The starting design is a 93-residue minibinder set against a cyclic nucleotide-binding domain-containing protein from Flavobacteriaceae.

Target: MQKLREFFKQSGELSEENLDLLLSSCAPKTLPKGQVLLQTNDWVNSIYFIESGFLHYYTNMQDGTRVTLKVVSPNYFWTMLDEFFNQKQTLDTCVALTDVHYCEIKRQDYNQLKSINTTIANFMHSITEQILSNKVKEENDKSKMSVEEKYLDLLEHNPQMVQVVPVGILASYIGTSRETLHRIRRKLSSV

Starting binder: MSEKKKERLFIFVDIEDGKIIIEGLKFKAKVESSSSDKINVFVKINGNDGKVSEEEVREAIEKTIKEHGIKDYTLTITRLDEDPLKKESEEEQ

Predicted complex (target, then binder):
């Protein structure tokens, strides 16, 4: 939980007492590569902080096609927002692409933390605001950026994703085909 | 300058039918302030057909690094044997 402690210190002016309360509500867990975090018909009862590793969040279309909704990266909080806040079952799947180390805050603990004091409540709201802000940014980038621009952005800002995620999933994430991504890669190569 | 950019090299190695297809992509990226001054070289190896030796792959990577004029670097290598979506596109036919 060292990365989570750093995240909490960085995100606000928390006293050591408030930091200890937050950390006491976070459960560290591991998920081996290929294992499922959440699958269709699961209740989404937690928010997650990914300390290391990557997750594939996707849905299956009726024709059997997988559509990548997100490649979940480390060092951020993430959850399925609608399902978490509205206490719904998910129609989607989230699976480990690598070994994953994460911390989890259950809904009961999330709600209890919000009731302790105004400082902790504001911090808990900021976590969910960050998850929403990241989702909005990703949707805007999909609308405003070319596939080539999205790929270059990943190479610059998330090189580990490019390195560890299979090219088919990466292509699906940025909204293109494997073939187009290979063509972009060849175009960008100078040798 | 208020920020610095540092060169990175991605090397993509595809192994298919006893052949090595290798591509280098060099670009400038913003770096963390506590990072080494060394250029980061990231190598992603896709495939394993049993016909290409590890030495051949290593030599191809070293040649590509040299062709980009890089002498002092960190090296991170990831090997992927299978892409779940690649099999659906009939790559094995």
């Amino acid at each position: 939980m060292q990365k989570l402690r750093e995240f909490f210190k960085q995100s606000g002016e928390l006293s050591e007492e408030n930091l200890d309360l937050l950390l006491s509500s976070c459960a560290p867990k591991t998920l081996p590569k290929g294992q499922v975090l959440l699958q269709t018909n699961d209740w989404v009862n937690s928010i997650y902080f990914i300390e290391s590793g990557f997750l594939h969040y996707y849905t299956n279309m009726q024709d059997g096609t997988r559509v990548t909704l997100k490649v979940v990266s480390p060092n951020y909080f993430w959850t399925m927002l609608d399902e978490f806040f509205n206490q719904k079952q998910t129609l989607d799947t989230c699976v480990a692409l690598t070994d994953v180390h994460y911390c989890e805050i259950k809904r009961q603990d999330y709600n209890q933390l919000k009731s302790i004091n105004t400082t902790i409540a504001n911090f808990m709201h900021s976590i969910t605001e960050q998850i929403l802000s990241n989702k909005v940014k990703e949707e805007n980038d999909k609308s405003k950026m070319s596939v080539e621009e999205k790929y270059l952005d990943l190479l610059e800002h998330n090189p580990q994703m490019v390195q560890v995620v299979p090219v088919g999933i990466l292509a699906s994430y940025i909204g293109t085909s494997r073939e187009t991504l290979h063509r972009i890669r060849r175009k960008l190569s100078s040798v | 300058m208020s920020e610095k950019k540092k060169e990175r090299l991605f090397i993509f190695v595809d192994i298919e039918d006893g052949k090595i297809i290798i591509e280098g992509l060099k670009f400038k990226a913003k770096v963390e302030s506590s990072s080494s001054d060394k250029i980061n070289v990231f190598v992603k190896i896709n495939g394993n057909d049993g016909k290409v030796s590890e030495e051949e792959v290593r030599e191809a990577i070293e040649k590509t690094i040299k062709e980009h004029g890089i002498k002092d670097y960190t090296l991170t290598i990831t090997r992927l044997d299978e892409d779940p979506l690649k099999k659906e596109s009939e790559e094995e036919q």

The binder lays its strands across the target's C-terminal helices and loops. Its F10, F12, L25, F27 and F42 cover a largely nonpolar patch that includes target L155, P159, V162 and L188. Binder D14 and E23 form salt bridges with target R185, and binder D83 forms one with target R178. All structures and outcomes here are computed by a predictive model, not measured in an assay. At each step, the parent sequence is the best design so far.

## Step 1: positions 10 and 30

From what the model says, F to Y at position 10 with K to V at position 30 likely diminishes binding. In the parent sequence, F10 rests on target L155, P159 and V162, and K30 has a backbone hydrogen bond to target E156. The variant cannot be placed reliably. A hydroxyl may be costly in that nonpolar patch, but either substitution could be responsible.

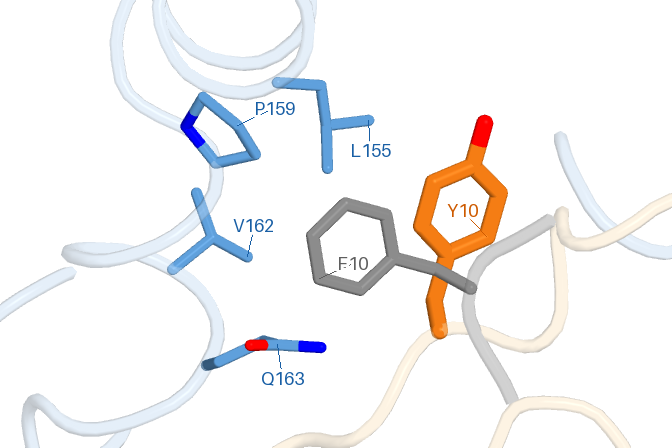
F to Y at binder position 10 near target L155, P159, V162 and Q163, with the old side chain gray, the new one orange and target residues blue. Here and below, any dashes link polar atoms that lie close in one sampled model; the description keeps to bonds found in a majority of the models.

## Step 2: positions 27 and 42

Swap F to H at position 27 and F to L at position 42, and the design is predicted to bind far more strongly. H27 keeps the contacts with target L155 and E156, and its polar ring may better suit the neighboring carboxylate. L42 stays against target Q163 but leaves P159, while binder T76 loses its backbone hydrogen bond to Q163. These contacts do not account for so large a gain. Both substitutions carry forward.

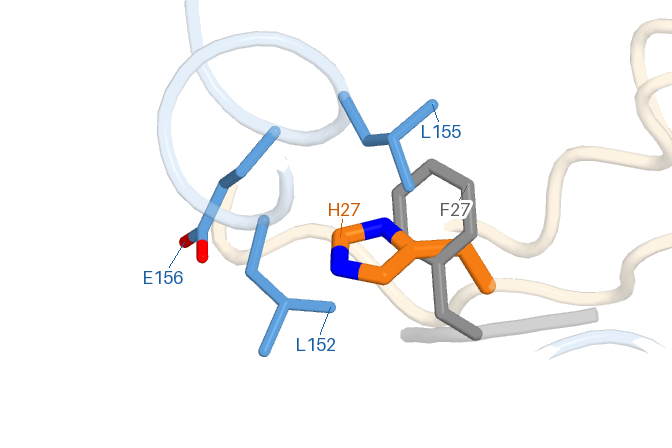
F to H at binder position 27, with target L152, L155 and E156.

## Step 3: positions 23 and 80

With E to H at position 23 and L to Y at position 80, binding is likely far worse than that of the parent sequence. Binder E23 pairs with target R185 and lies against R186, while binder L80 touches target V164. The variant has no dependable pose. Losing the charge or adding a bulky ring to the loop could each explain this.

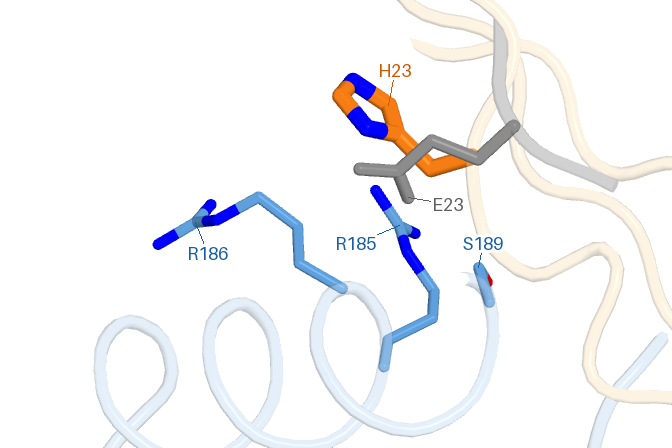
E to H at binder position 23, overlaid on the earlier pose, with target R185, R186 and S189.

## Step 4: positions 84 and 88

The substitutions are P to V at position 84 and E to W at position 88, and the predicted outcome is a large decline. Binder P84 sits on target P166 and I169, whereas E88 only grazes target R66. No convincing complex emerges. Proline may shape the start of the binder's second helix, or tryptophan may be too large.

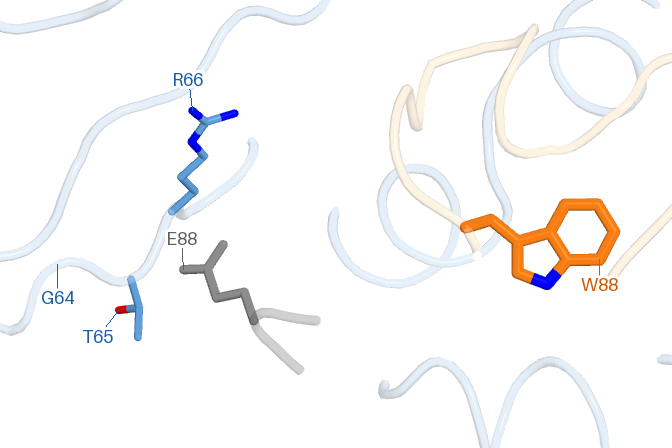
E to W at binder position 88, overlaid on the earlier pose, with target G64, T65 and R66.

## Step 5: positions 24 and 88

The model suggests that G to P at position 24 with E to Q at position 88 has little effect on binding. G24 only brushes target S189, whereas P24 makes backbone hydrogen bonds to S189 and S190 and rests on V191. Binder Q88 meets target T65 and hydrogen-bonds to the backbone of R66. The added contacts bring no clear benefit, and the parent sequence stays.

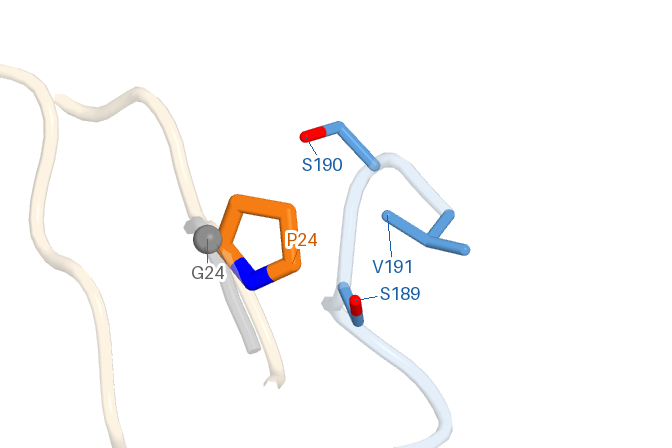
G to P at binder position 24, with target S189, S190 and V191.

## Step 6: positions 14 and 89

Swap D to Y at position 14 and S to T at position 89, and the result is a much weaker predicted binder. Tyrosine cannot reproduce the salt bridge from D14 to target R185, and the variant's placement is uncertain. Since binder S89 has no lasting target contact, position 14 is the likelier cause, through either lost charge or added bulk.

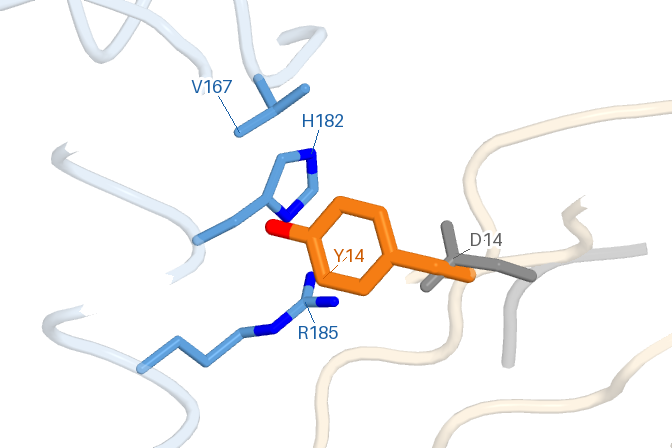
D to Y at binder position 14, overlaid on the earlier pose, with target V167, H182 and R185.

## Step 7: positions 80 and 85

For L to R at position 80 with L to V at position 85, modelled binding falls far below that of the parent sequence. L80 lies on target V164, and L85 on target R66 and I169. No reliable pose remains. Arginine puts a charge at a nonpolar contact, and valine shortens the reach at 85. Both substitutions tried at 80 accompany large losses, though neither comes alone.

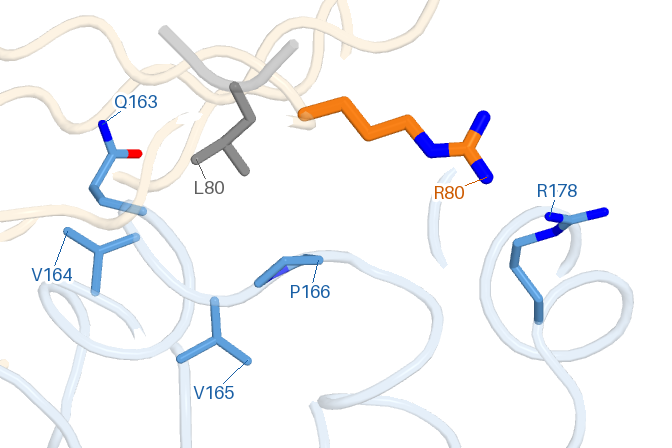
L to R at binder position 80, overlaid on the earlier pose, with target Q163 through P166 and R178.

## Step 8: positions 5 and 44

The changes are K to L at position 5 and K to Q at position 44, and the expected outcome is improved binding. L5 just reaches target E156, where K5 has no stable contact. K44 hydrogen-bonds to the backbone of target V162 and V165, while Q44 bonds to that of Q163 and V165. Binder T76 regains its backbone bond to Q163. A neutral amide may serve these backbone groups without the cost of burying a charge. Both substitutions enter the parent sequence.

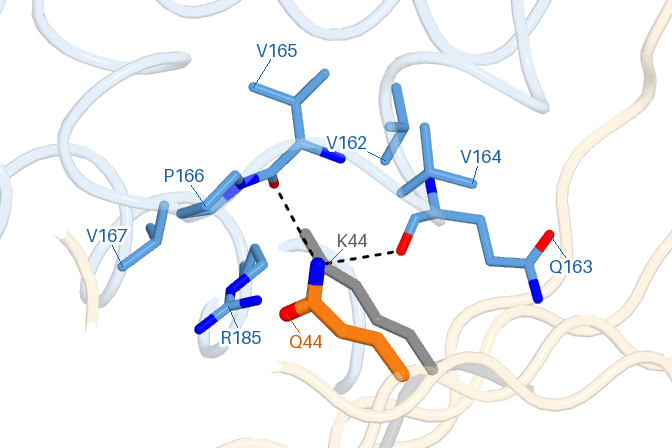
K to Q at binder position 44, with target V162 through V167 and R185.

## Step 9: positions 28 and 42

According to the model, K to Q at position 28 with L to F at position 42 likely weakens binding. Binder K28 lies against target E156, and Q28 gives up both that contact and the complementary charge. F42 touches target P159 and Q163, just as L42 does here, and binder T76 gains packing against Q163. The result fits a preference for leucine at 42, but the lost lysine could equally explain it.

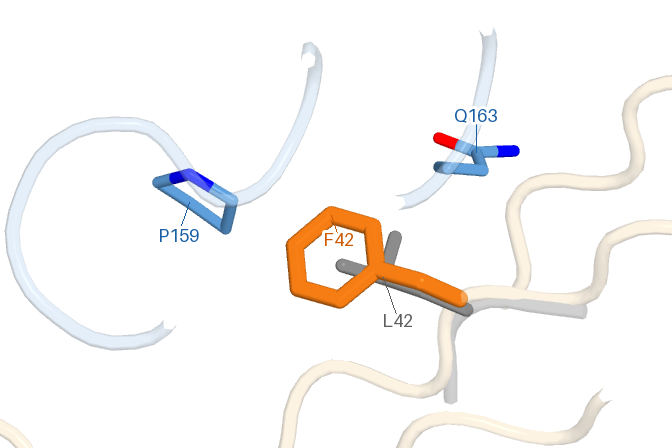
L to F at binder position 42, with target P159 and Q163.

## Step 10: positions 27 and 86

Swap H to Y at position 27 and K to E at position 86, and the design ends up a weaker binder in the prediction. Y27 keeps target L155 but trades E156 for P159. Binder E86 forms a salt bridge with target R178, which K86 merely lies against. Since that pairing looks favorable, the larger ring at 27 is the more plausible cost.

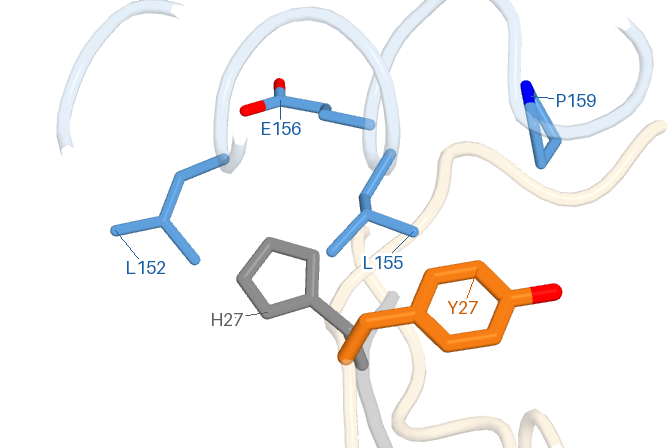
H to Y at binder position 27, with target L152, L155, E156 and P159.

## Step 11: positions 46 and 77

With N to G at position 46 and I to L at position 77, binding is likely about equal to that of the parent sequence. Neither residue at 46 holds a target contact, and both at 77 only skim target Q163. Elsewhere, binder H27 picks up target L152 and binder F10 leaves target V162. Neither substitution is kept.

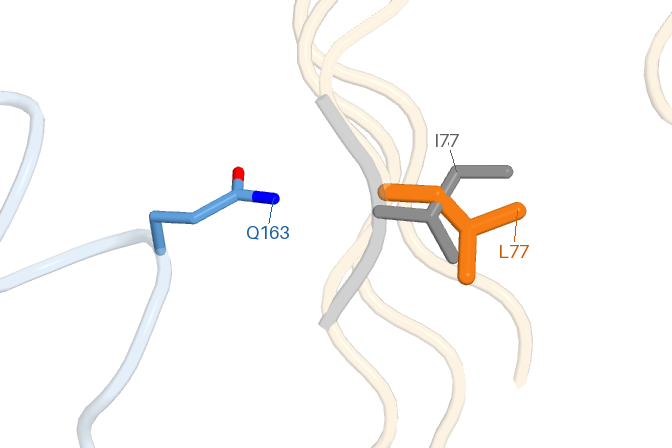
I to L at binder position 77, with target Q163.

## Step 12: positions 24 and 25

The substitutions are G to A at position 24 and L to I at position 25, and the computed outcome is better binding. A24 keeps the backbone hydrogen bond to target S189 and adds backbone bonding to S190. I25 retains target L188 and shifts from L155 to R185. Binder H68 gains a hydrogen bond to S190, while T78 loses its contacts with target Q163.

Alanine is less flexible than glycine and isoleucine favors strands, so the pair may steady this segment. P24 makes similar bonds in step 5 without a gain, so those bonds alone may not be the reason. Both substitutions carry forward.

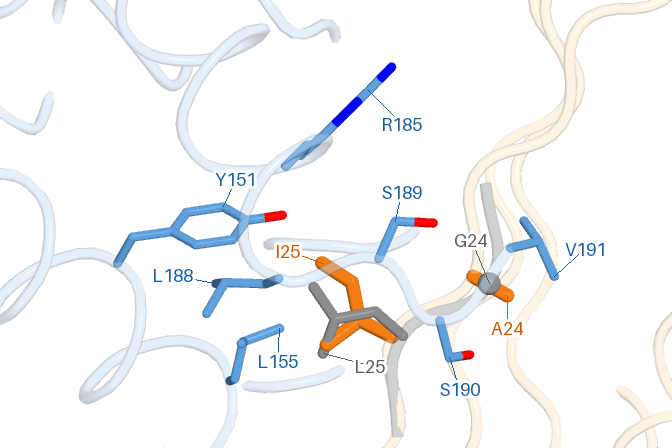
G to A at binder position 24 and L to I at 25, with target Y151, L155, R185 and L188 through V191.

## Step 13: positions 50 and 88

The model indicates that G to D at position 50 with E to L at position 88 leaves binding about the same. Position 50 has no persistent target contact either way. L88 loses the salt bridge, hydrogen bond and packing that E88 now makes with target R66, which suggests these contribute little. The parent sequence is retained.

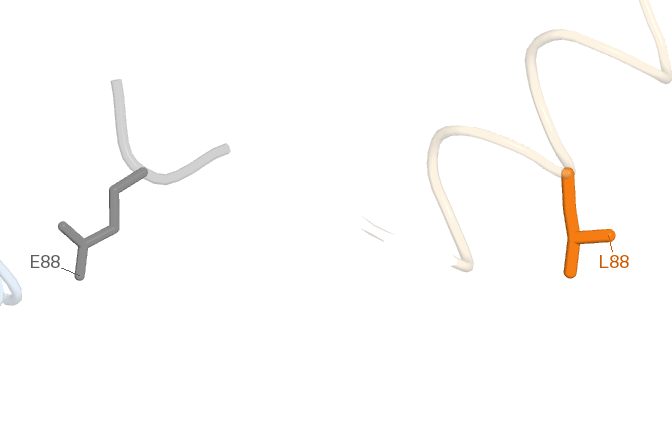
E to L at binder position 88, with the old binder overlaid on the new pose and no target residue near enough to draw.

## Step 14: positions 44 and 92

Swap Q to R at position 44 and E to H at position 92, and predicted binding weakens. R44 hydrogen-bonds to the backbone of target V162 and V165 and touches P166, but brings positive charge near target R185. Binder K30 and T76 each lose a hydrogen bond, and L42 leaves target P159. Position 92 only shifts a faint contact from target T65 to G64, so repulsion at 44 is a plausible cause, consistent with step 8.

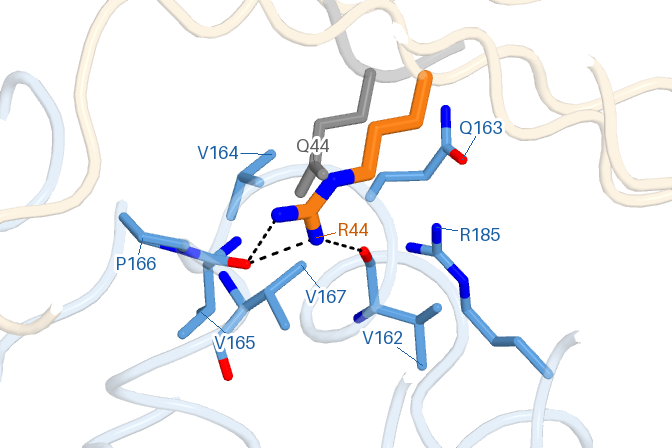
Q to R at binder position 44, with target V162 through V167 and R185.

## Step 15: positions 76 and 77

For T to I at position 76 with I to N at position 77, binding is likely worse than that of the parent sequence. I76 keeps the backbone hydrogen bond to target Q163 but lacks the hydroxyl for threonine's additional bond. Position 77 remains in marginal contact with Q163. The missing bond may matter, or asparagine may destabilize the binder's strand.

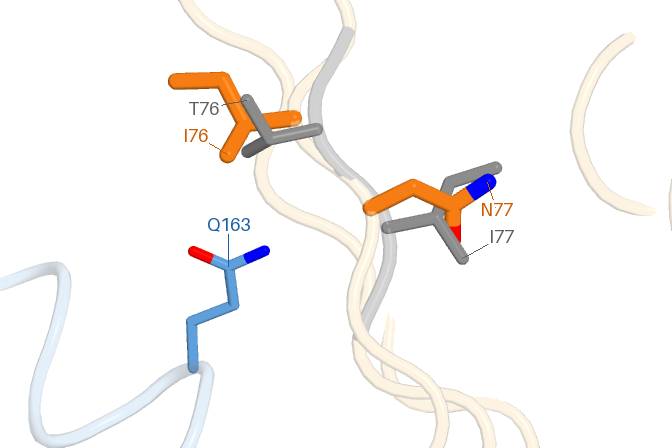
T to I at binder position 76 and I to N at 77, with target Q163.

## Step 16: positions 23 and 45

The changes are E to H at position 23 and I to V at position 45, and the prediction is essentially no change. H23 lies against target R186 and S189, giving up E23's salt bridges to R185 and R186. Binder D14 also loses its bridge to R185, and position 45 stays clear of the target. These charge pairs seem dispensable here, which points toward Y80 as the problem in step 3, although the parent sequence differs. Neither substitution is kept.

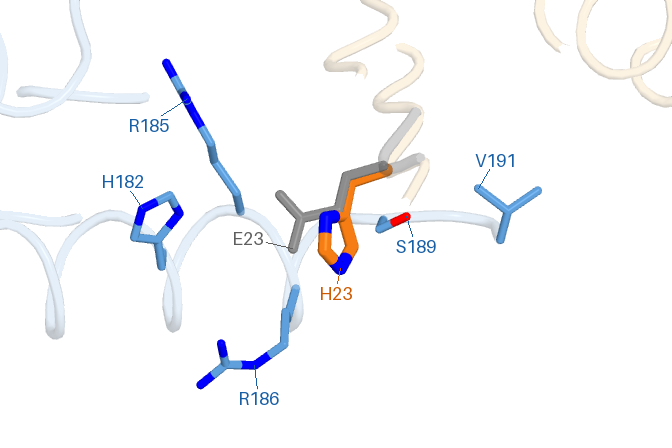
E to H at binder position 23, with target H182, R185, R186, S189 and V191.

## The final design and the target's preferences

The best design comes from step 12 and carries L5, A24, I25, H27, L42 and Q44. Its interface is confidently modelled, and its predicted binding is far better than at the start.

Final binder: MSEKLKERLFIFVDIEDGKIIIEAIKHKAKVESSSSDKINVLVQINGNDGKVSEEEVREAIEKTIKEHGIKDYTLTITRLDEDPLKKESEEEQ

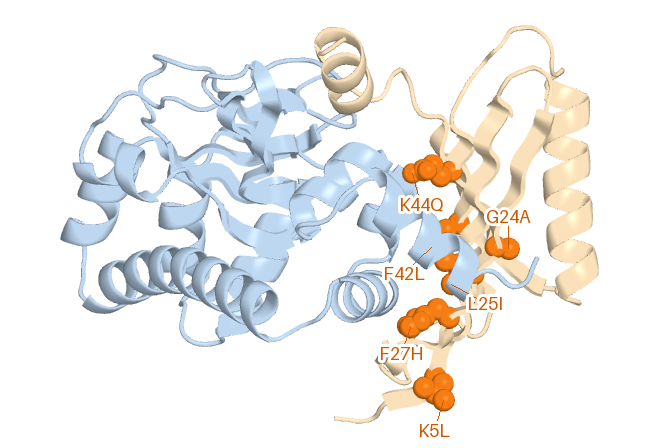
The final complex, with the target pale blue, the binder pale orange and side chains that differ from the start as orange spheres.

The predictions favor nonpolar side chains at binder positions 10, 12, 25 and 42, covering the target surface from L155, P159 and V162 to L188. They favor histidine at 27 beside target E156, and alanine at 24 followed by isoleucine near the target's tail. Around target Q163 and V165, neutral hydrogen-bonding residues do best: glutamine at 44 and threonine at 76. Binder L80, P84 and L85 supply compact nonpolar contacts around target P166 and I169, and aspartates at 14 and 83 meet target R185 and R178.

Because the substitutions come in pairs, each single preference is an inference. The predictions argue against positive charge at 44, tyrosine at 10, 14 or 27, large polar or charged residues at 80, and shortening L85. Salt bridges from positions 23 and 88 appear optional, and extra contacts do not by themselves bring stronger predicted binding.